The binder, a nanobody, covers a surface of the ribonuclease P protein component from unclassified Candidatus Riflebacteria where a helix lies beside a β-sheet and its loops. Aromatic side chains and arginines share this surface. The structures and all effects on binding described here come from a prediction model, so they are plausible estimates, not measurements.

Target sequence: MSVGNPQDSGRATLRAHSEFQRVFKEGTRFFRDGLGFCVRKASGISFRFGLSVPRRFGNAVLRNRLRRRIKEVIRHSSVLPESAELVICVNRPCAQFTFASLQAVCEWAFARVTRMRVIEPVAA

Starting binder: QVQLVESGGGSVQAGGSLRLSCVASGDTERIFQMGWFRQAPGKEREGVAALSLFYPKTYYADSVKGRFTVSLDNAKNTVYLQMNSLKPEDTALYYCAAGLFEQGIGLSEKNYKYWGQGTQVTVSA

Predicted starting complex, target first:
Amino acid sequence: MSVGNPQDSGRATLRAHSEFQRVFKEGTRFFRDGLGFCVRKASGISFRFGLSVPRRFGNAVLRNRLRRRIKEVIRHSSVLPESAELVICVNRPCAQFTFASLQAVCEWAFARVTRMRVIEPVAA
Amino acid sequence: QVQLVESGGGSVQAGGSLRLSCVASGDTERIFQMGWFRQAPGKEREGVAALSLFYPKTYYADSVKGRFTVSLDNAKNTVYLQMNSLKPEDTALYYCAAGLFEQGIGLSEKNYKYWGQGTQVTVSA
């Protein structure tokens, strides 16, 4: 019997438009090596991610391949952050990424997100 | 950096239409959003319209909603501002602006790092 990875990327995705908007509106944003990252940290939430791969960076085949490769990086990563919602934005033509480059930049970003803190406000 | 070139300004009678264009060039990899701002003589520059390059979200000032449409031409990497039902109050110098991924979103001027030189729009009564 195969046991799914608890961090299975298929189970942990953002789905609704409003969920993406919340991360873009509330999240901390940073950029590296052709990928933008928008991160919402909050206590009590599980790790979830979303992908934005604009049409200007490739045809549907290339965009879907890139999505699958990013999901594969996430599926096999041992350093996924916790208590975060993360949107990964592709800012470079899809064909310019290798699996190794995606893995390196995503794992760097996951470590950065893990170091981010959420401090719940004490009453004002 | 990033260079922004506006075009499409001009003079038109009230009720008319104009379409502004903005082409971004240079190190555009980090651009997250594009927007249009305007400044009438003696007034502060104000946000008019903006769009995200990564998800379908547009922003409009209340004074232009329903009359102006911001759009992106993916094939030409060009942002447009379609201005319909123009009023004399729309007379201003219109600027294209680009915000970086690390900046905020929406119509606040502080969310934009790069600016064009502006294109004049004049609407006569």

Both chains are numbered sequentially, with no antibody numbering scheme. At the start, the binder's CDR1 reaches target Phe31 and Arg92, CDR2 spans the helix and sheet, and CDR3 lies along the strand carrying target Arg29. Each candidate is made from and compared with the reference, the best design so far.

The first candidate has leucine in place of Phe101, a CDR3 residue that rests against target Arg29, Phe30, Gly36, Phe37 and Cys89. It ranks lower, and the model cannot place it with confidence. Leucine is probably too small to cover this stretch of sheet.

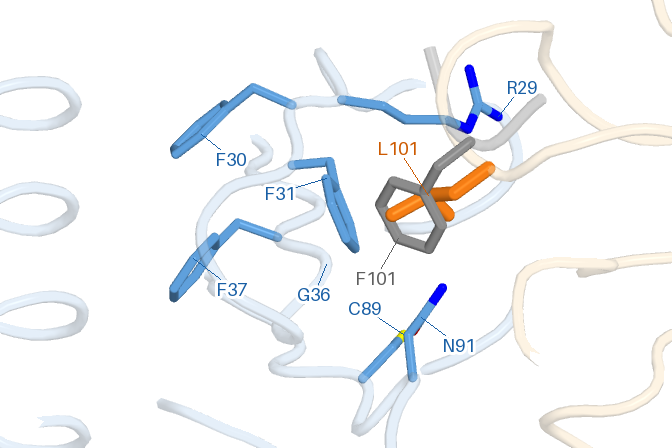
Leucine in place of binder Phe101 near target Arg29, Phe37 and Cys89, with the old side chain gray, the new one orange and the target blue. Dashes in these pictures mark polar contacts in a single prediction; the description keeps to bonds found in a majority of the models.

Next comes leucine in place of Gly104, which only grazes target Arg29 from CDR3. The ranking is essentially unchanged. Leucine makes the same faint contact, apparently finding nothing to fill.

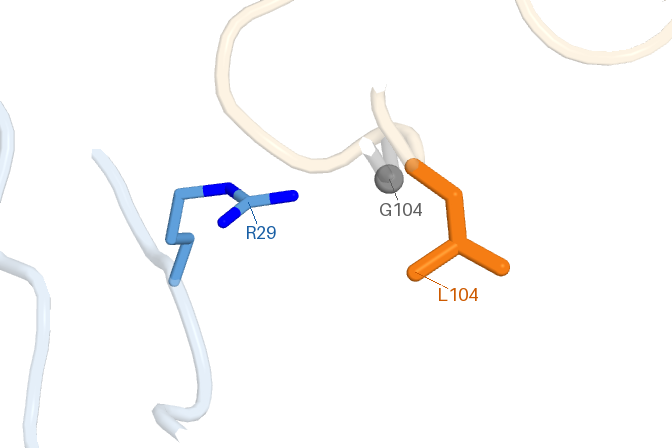
Leucine in place of binder Gly104, beside target Arg29.

Another candidate puts tryptophan in place of Phe101, on the sheet around target Gly36 and Phe37. This ranks higher and becomes the reference. Tryptophan keeps the backbone hydrogen bond to target Arg29 and trades target Phe30 for Phe31 and Asn91. Glycine leaves open space on a sheet, which a broad ring plausibly fills better.

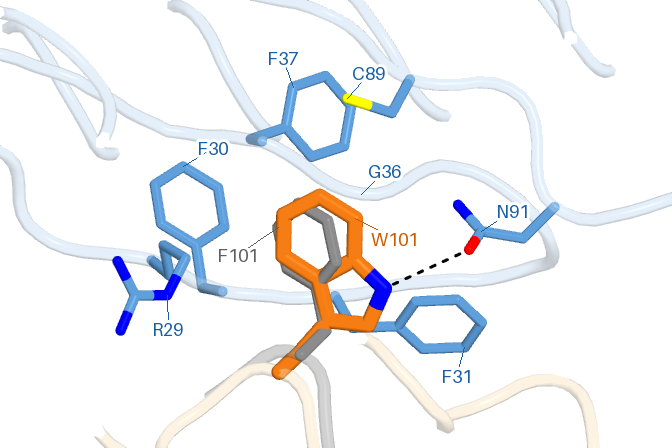
Tryptophan in place of binder Phe101, among target Arg29, Phe31, Gly36 and Phe37.

Three mutations come together: tyrosine in place of Glu29, valine in place of Tyr55 and glutamate in place of Ile105. Glu29, in CDR1, forms a salt bridge with target Arg92. Tyr55, in CDR2, lies along target His17, Phe20, Gln21 and Phe24, while Ile105, in CDR3, touches target Phe24 and Arg29. The candidate ranks far lower and has no reliable pose. Losing the charge pair or the ring on the helix could be responsible, but the effects are not separated.

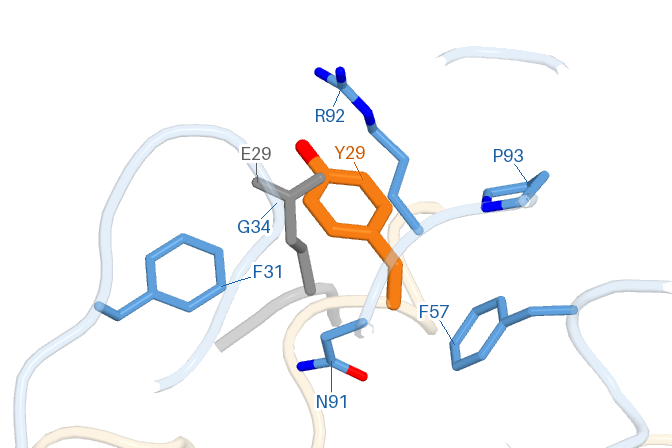
Tyrosine in place of binder Glu29, near target Phe31, Asn91 and Arg92.

With arginine in place of Ile105, the residue against target Phe24 and Arg29, the rank holds level and the reference stays. Arginine hydrogen-bonds to the backbone of target Phe24 and Lys25, but its positive charge sits near target Arg29, which may cancel the gain.

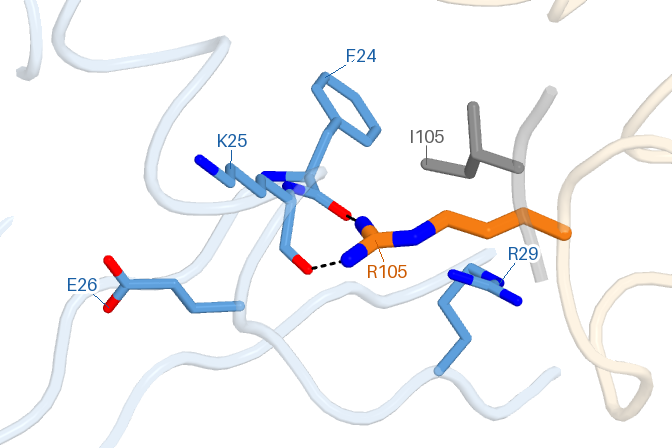
Arginine in place of binder Ile105, near target Phe24, Lys25 and Arg29.

Leucine in place of Glu29 changes the residue that touches target Phe31 and pairs with Arg92. The result ranks lower, with an uncertain pose. Leucine could still offer nonpolar contact, so the missing charge is the likely cause.

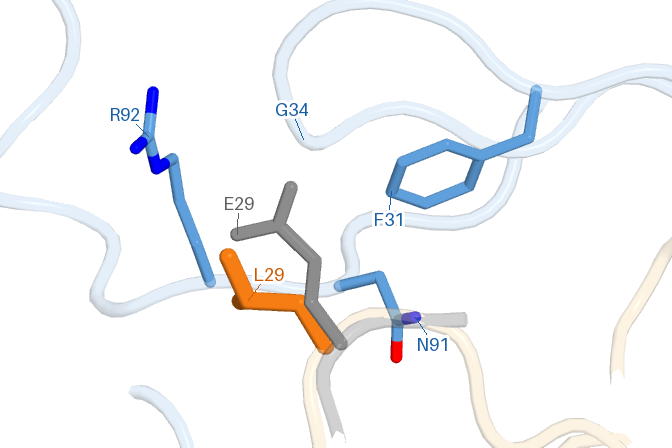
Leucine in place of binder Glu29, near target Phe31 and Arg92.

In CDR2, asparagine goes in place of Phe54, whose ring meets target Pro54, Cys89 and Asn91. The candidate ranks higher and is the new reference. Asparagine keeps the backbone hydrogen bond to target Ser52 and the contact with Cys89, and adds a hydrogen bond to target Asn91. A small amide seems to suit this partly polar site better than a ring.

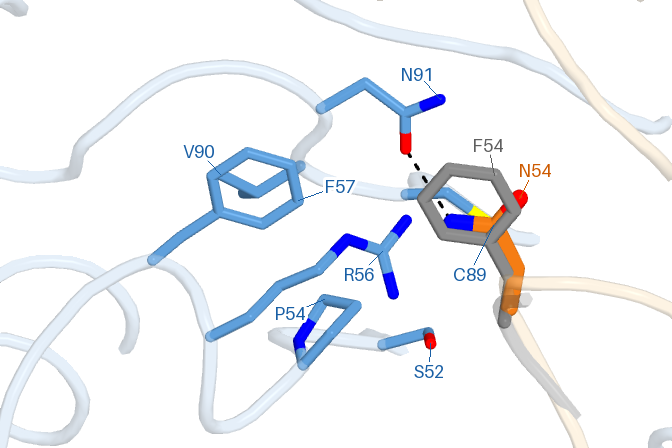
Asparagine in place of binder Phe54, among target Ser52, Pro54, Cys89 and Asn91.

The next candidate combines aspartate in place of Glu29, tyrosine in place of Asn54 and phenylalanine in place of Ile105. The old residues respectively pair with target Arg92, bond to target Asn91 and brush target Phe24 and Arg29. It ranks lower. Aspartate retains the salt bridge, tyrosine still bonds to Asn91 while touching more of the target, and phenylalanine hardly reaches it. These contacts do not explain the drop.

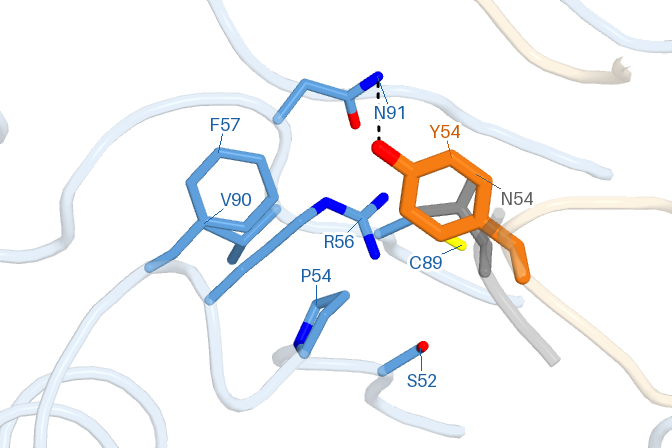
Tyrosine in place of binder Asn54, near target Pro54, Cys89 and Asn91.

Methionine in place of Tyr55, glutamine in place of Lys57 and glutamate in place of Trp101 are tried together. Tyr55 leans on target Phe24, Lys57 in CDR2 skims target Gln21, and Trp101 covers the sheet. The combination ranks far lower, and no dependable pose emerges. A charge on the largely nonpolar sheet patch is a plausible cause, though the other mutations may contribute.

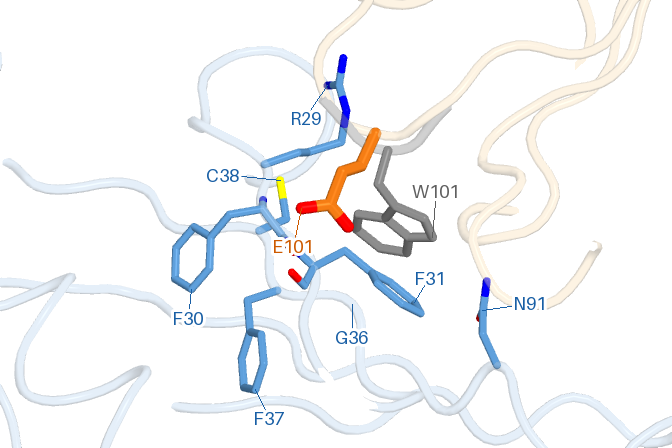
Glutamate in place of binder Trp101, overlaid on the reference pose near target Phe31, Gly36 and Phe37.

Another candidate has tyrosine in place of Ser52 in CDR2, isoleucine in place of Gly99 in CDR3 and arginine in place of Ile105. The first two residues make no lasting target contact, and Ile105 just brushes target Phe24 and Arg29. It ranks higher, and all three mutations enter the reference. Tyr52 settles against target Phe24, while Ile99 only grazes target Arg29. Arg105 bonds to the backbone of target Glu26 and Glu120 and lies against Gly27, Ile119 and Val122. Extra aromatic contact with the helix may help, but no single mutation can be credited.

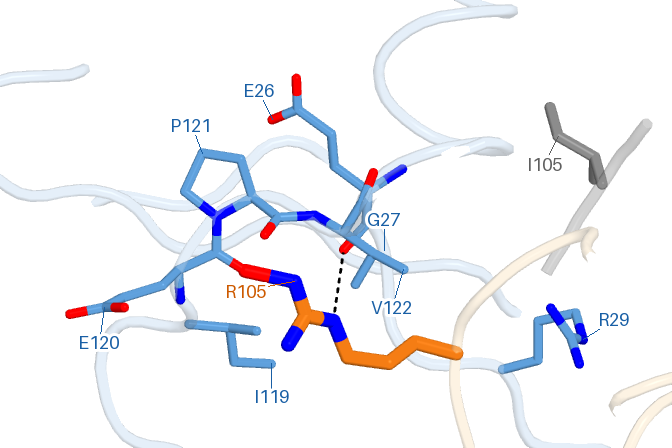
Arginine in place of binder Ile105, with the old binder overlaid on the new pose, near target Glu26, Ile119 and Glu120.

Methionine in place of Asn54 comes with serine in place of Pro56 in CDR2 and tyrosine in place of Glu102 in CDR3. Asn54 now hydrogen-bonds to target Ser52, Val90 and Asn91. Pro56 lightly touches target His17, and Glu102 target Arg29 and Phe30. This ranks far lower, without a trustworthy pose. Methionine cannot replace the amide's hydrogen bonds, and losing proline may loosen the loop, but the cause remains open.

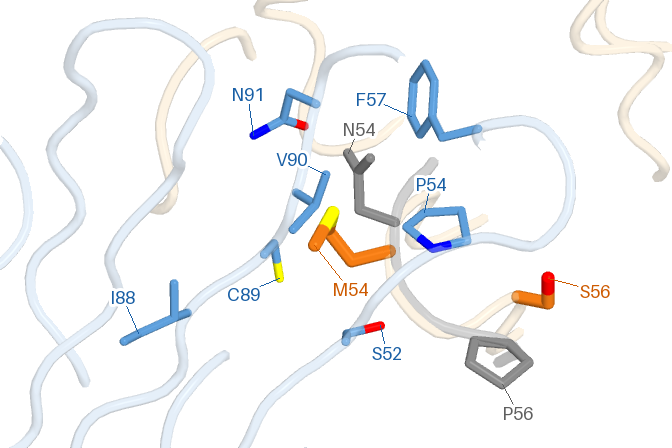
Methionine in place of binder Asn54 and serine in place of Pro56, overlaid on the reference pose near target Ser52, Val90 and Asn91.

Glycine in place of Leu100 removes a CDR3 side chain that scarcely meets target Arg29. The rank stays about the same. The faint contact persists, suggesting that leucine adds little.

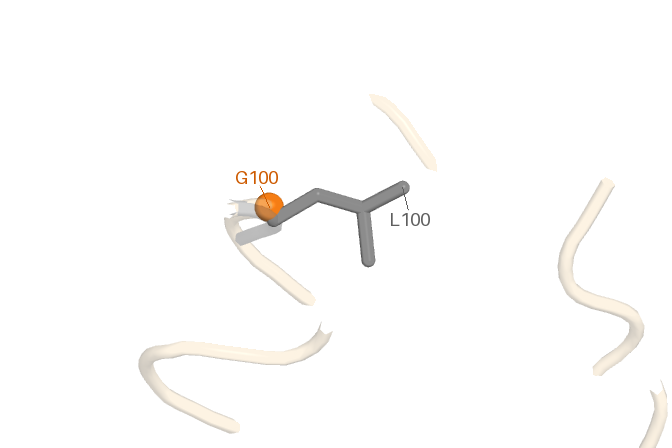
Glycine in place of binder Leu100, with no target residue close enough to draw.

Asparagine in place of Gln103 shortens a CDR3 residue that bonds to target Arg112 and, backbone to backbone, to target Arg29. The candidate ranks level with the reference. Only a slight touch on Arg29 remains, so those bonds appear dispensable.

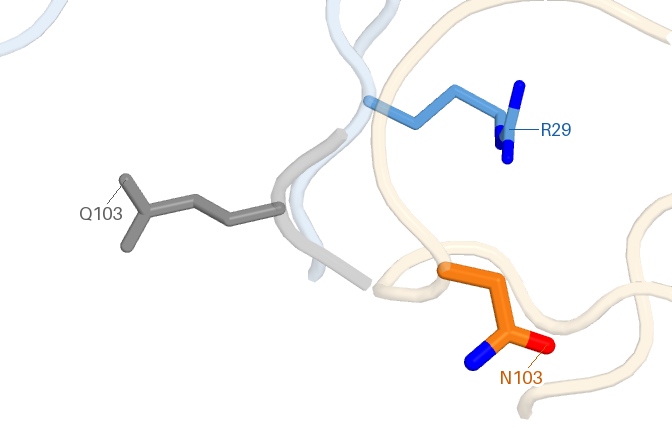
Asparagine in place of binder Gln103, with the old binder overlaid on the new pose, beside target Arg29.

Methionine in place of Tyr55 is tried alone, where the tyrosine now bonds to target His17 and rests on Phe20 and Phe24. It ranks lower. Methionine touches the same residues, plus target Met1 and Gln21, but loses the hydrogen bond. A flexible chain is probably a poor substitute for a ring in this aromatic cluster.

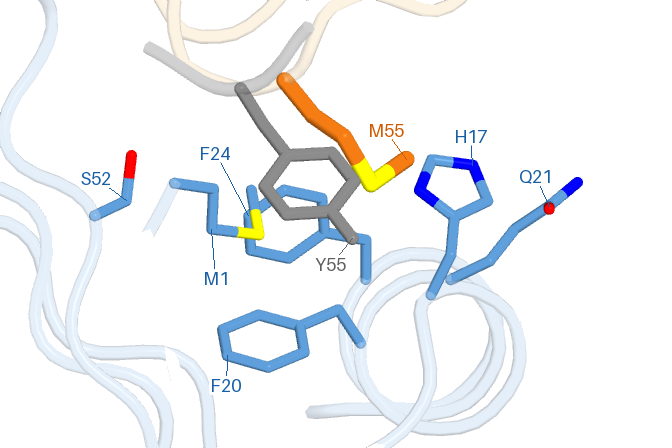
Methionine in place of binder Tyr55, among target His17, Phe20 and Phe24.

Tyrosine in place of Glu29 is also tried alone, at the contact with target Phe31 and Arg92. The candidate ranks far lower. Tyrosine still touches Phe31, but the salt bridge is gone. As with leucine, this points to a need for negative charge.

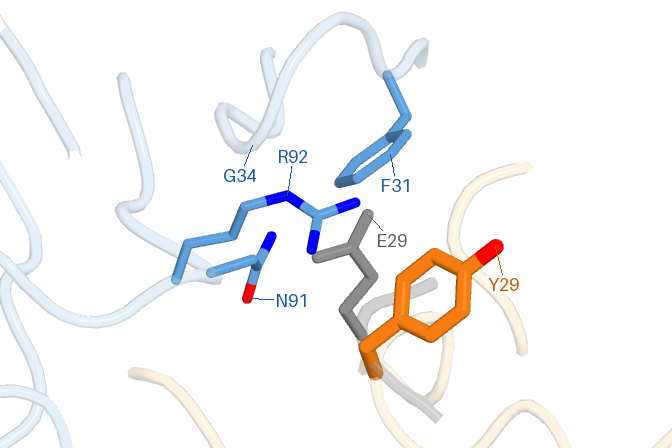
Tyrosine in place of binder Glu29, near target Phe31 and Arg92.

In CDR2, tyrosine goes in place of Leu53, which makes a backbone hydrogen bond with target Arg56. The ranking barely moves. The bond survives, as expected if it does not depend on the binder's side chain.

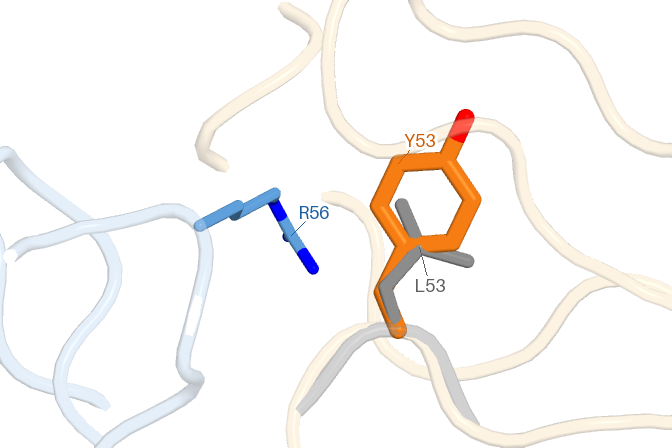
Tyrosine in place of binder Leu53, beside target Arg56.

Serine in place of Arg105 trims the side chain reaching target Glu26, Glu120 and their neighbors. It ranks about equal to the reference. Serine makes no lasting contact, while binder Trp101 regains its backbone bond to target Arg29. Arginine thus seems optional, which suggests that the earlier joint gain owes more to binder Tyr52 or Ile99.

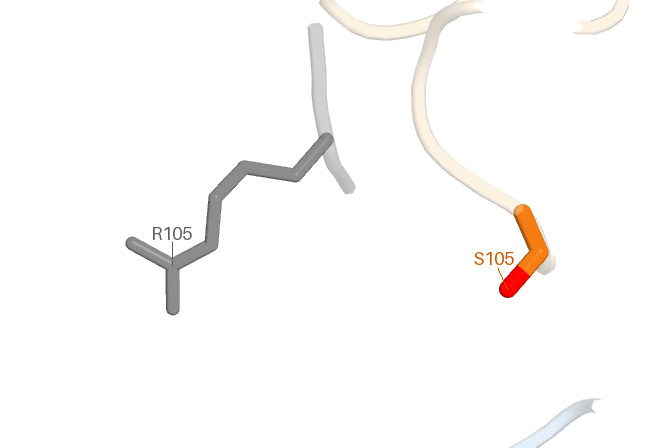
Serine in place of binder Arg105, with the old binder overlaid on the new pose and no target residue close enough to draw.

The best design carries Tyr52, Asn54, Ile99, Trp101 and Arg105. It ranks far higher than the start, and its interface is predicted with confidence.

Final binder: QVQLVESGGGSVQAGGSLRLSCVASGDTERIFQMGWFRQAPGKEREGVAALYLNYPKTYYADSVKGRFTVSLDNAKNTVYLQMNSLKPEDTALYYCAAILWEQGRGLSEKNYKYWGQGTQVTVSA

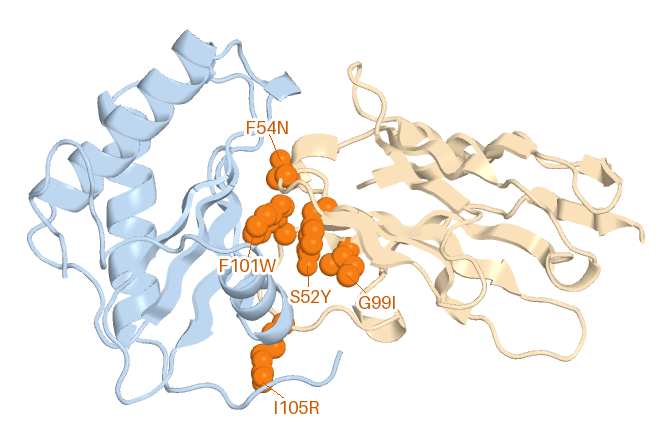
The whole final complex, with the target pale blue, the binder pale orange and side chains that differ from the start as orange spheres.

The predictions favor a binder built on four positions. Position 101 needs a large aromatic, preferably tryptophan, over target Gly36, Phe37 and Cys89. Position 29 needs an acid facing target Arg92, with glutamate the best supported. Position 54 favors a small amide that bonds to target Asn91, and position 55 a tyrosine against target His17, Phe20 and Phe24. Tyr52 and Ile99 are worth keeping together, since their effects are not separated. Binder positions 53, 100, 103, 104 and 105 tolerate the single mutations tried. The predictions argue against a neutral residue at 29, a smaller one at 101 or a flexible one at 55, and against assuming that more contacts mean stronger binding.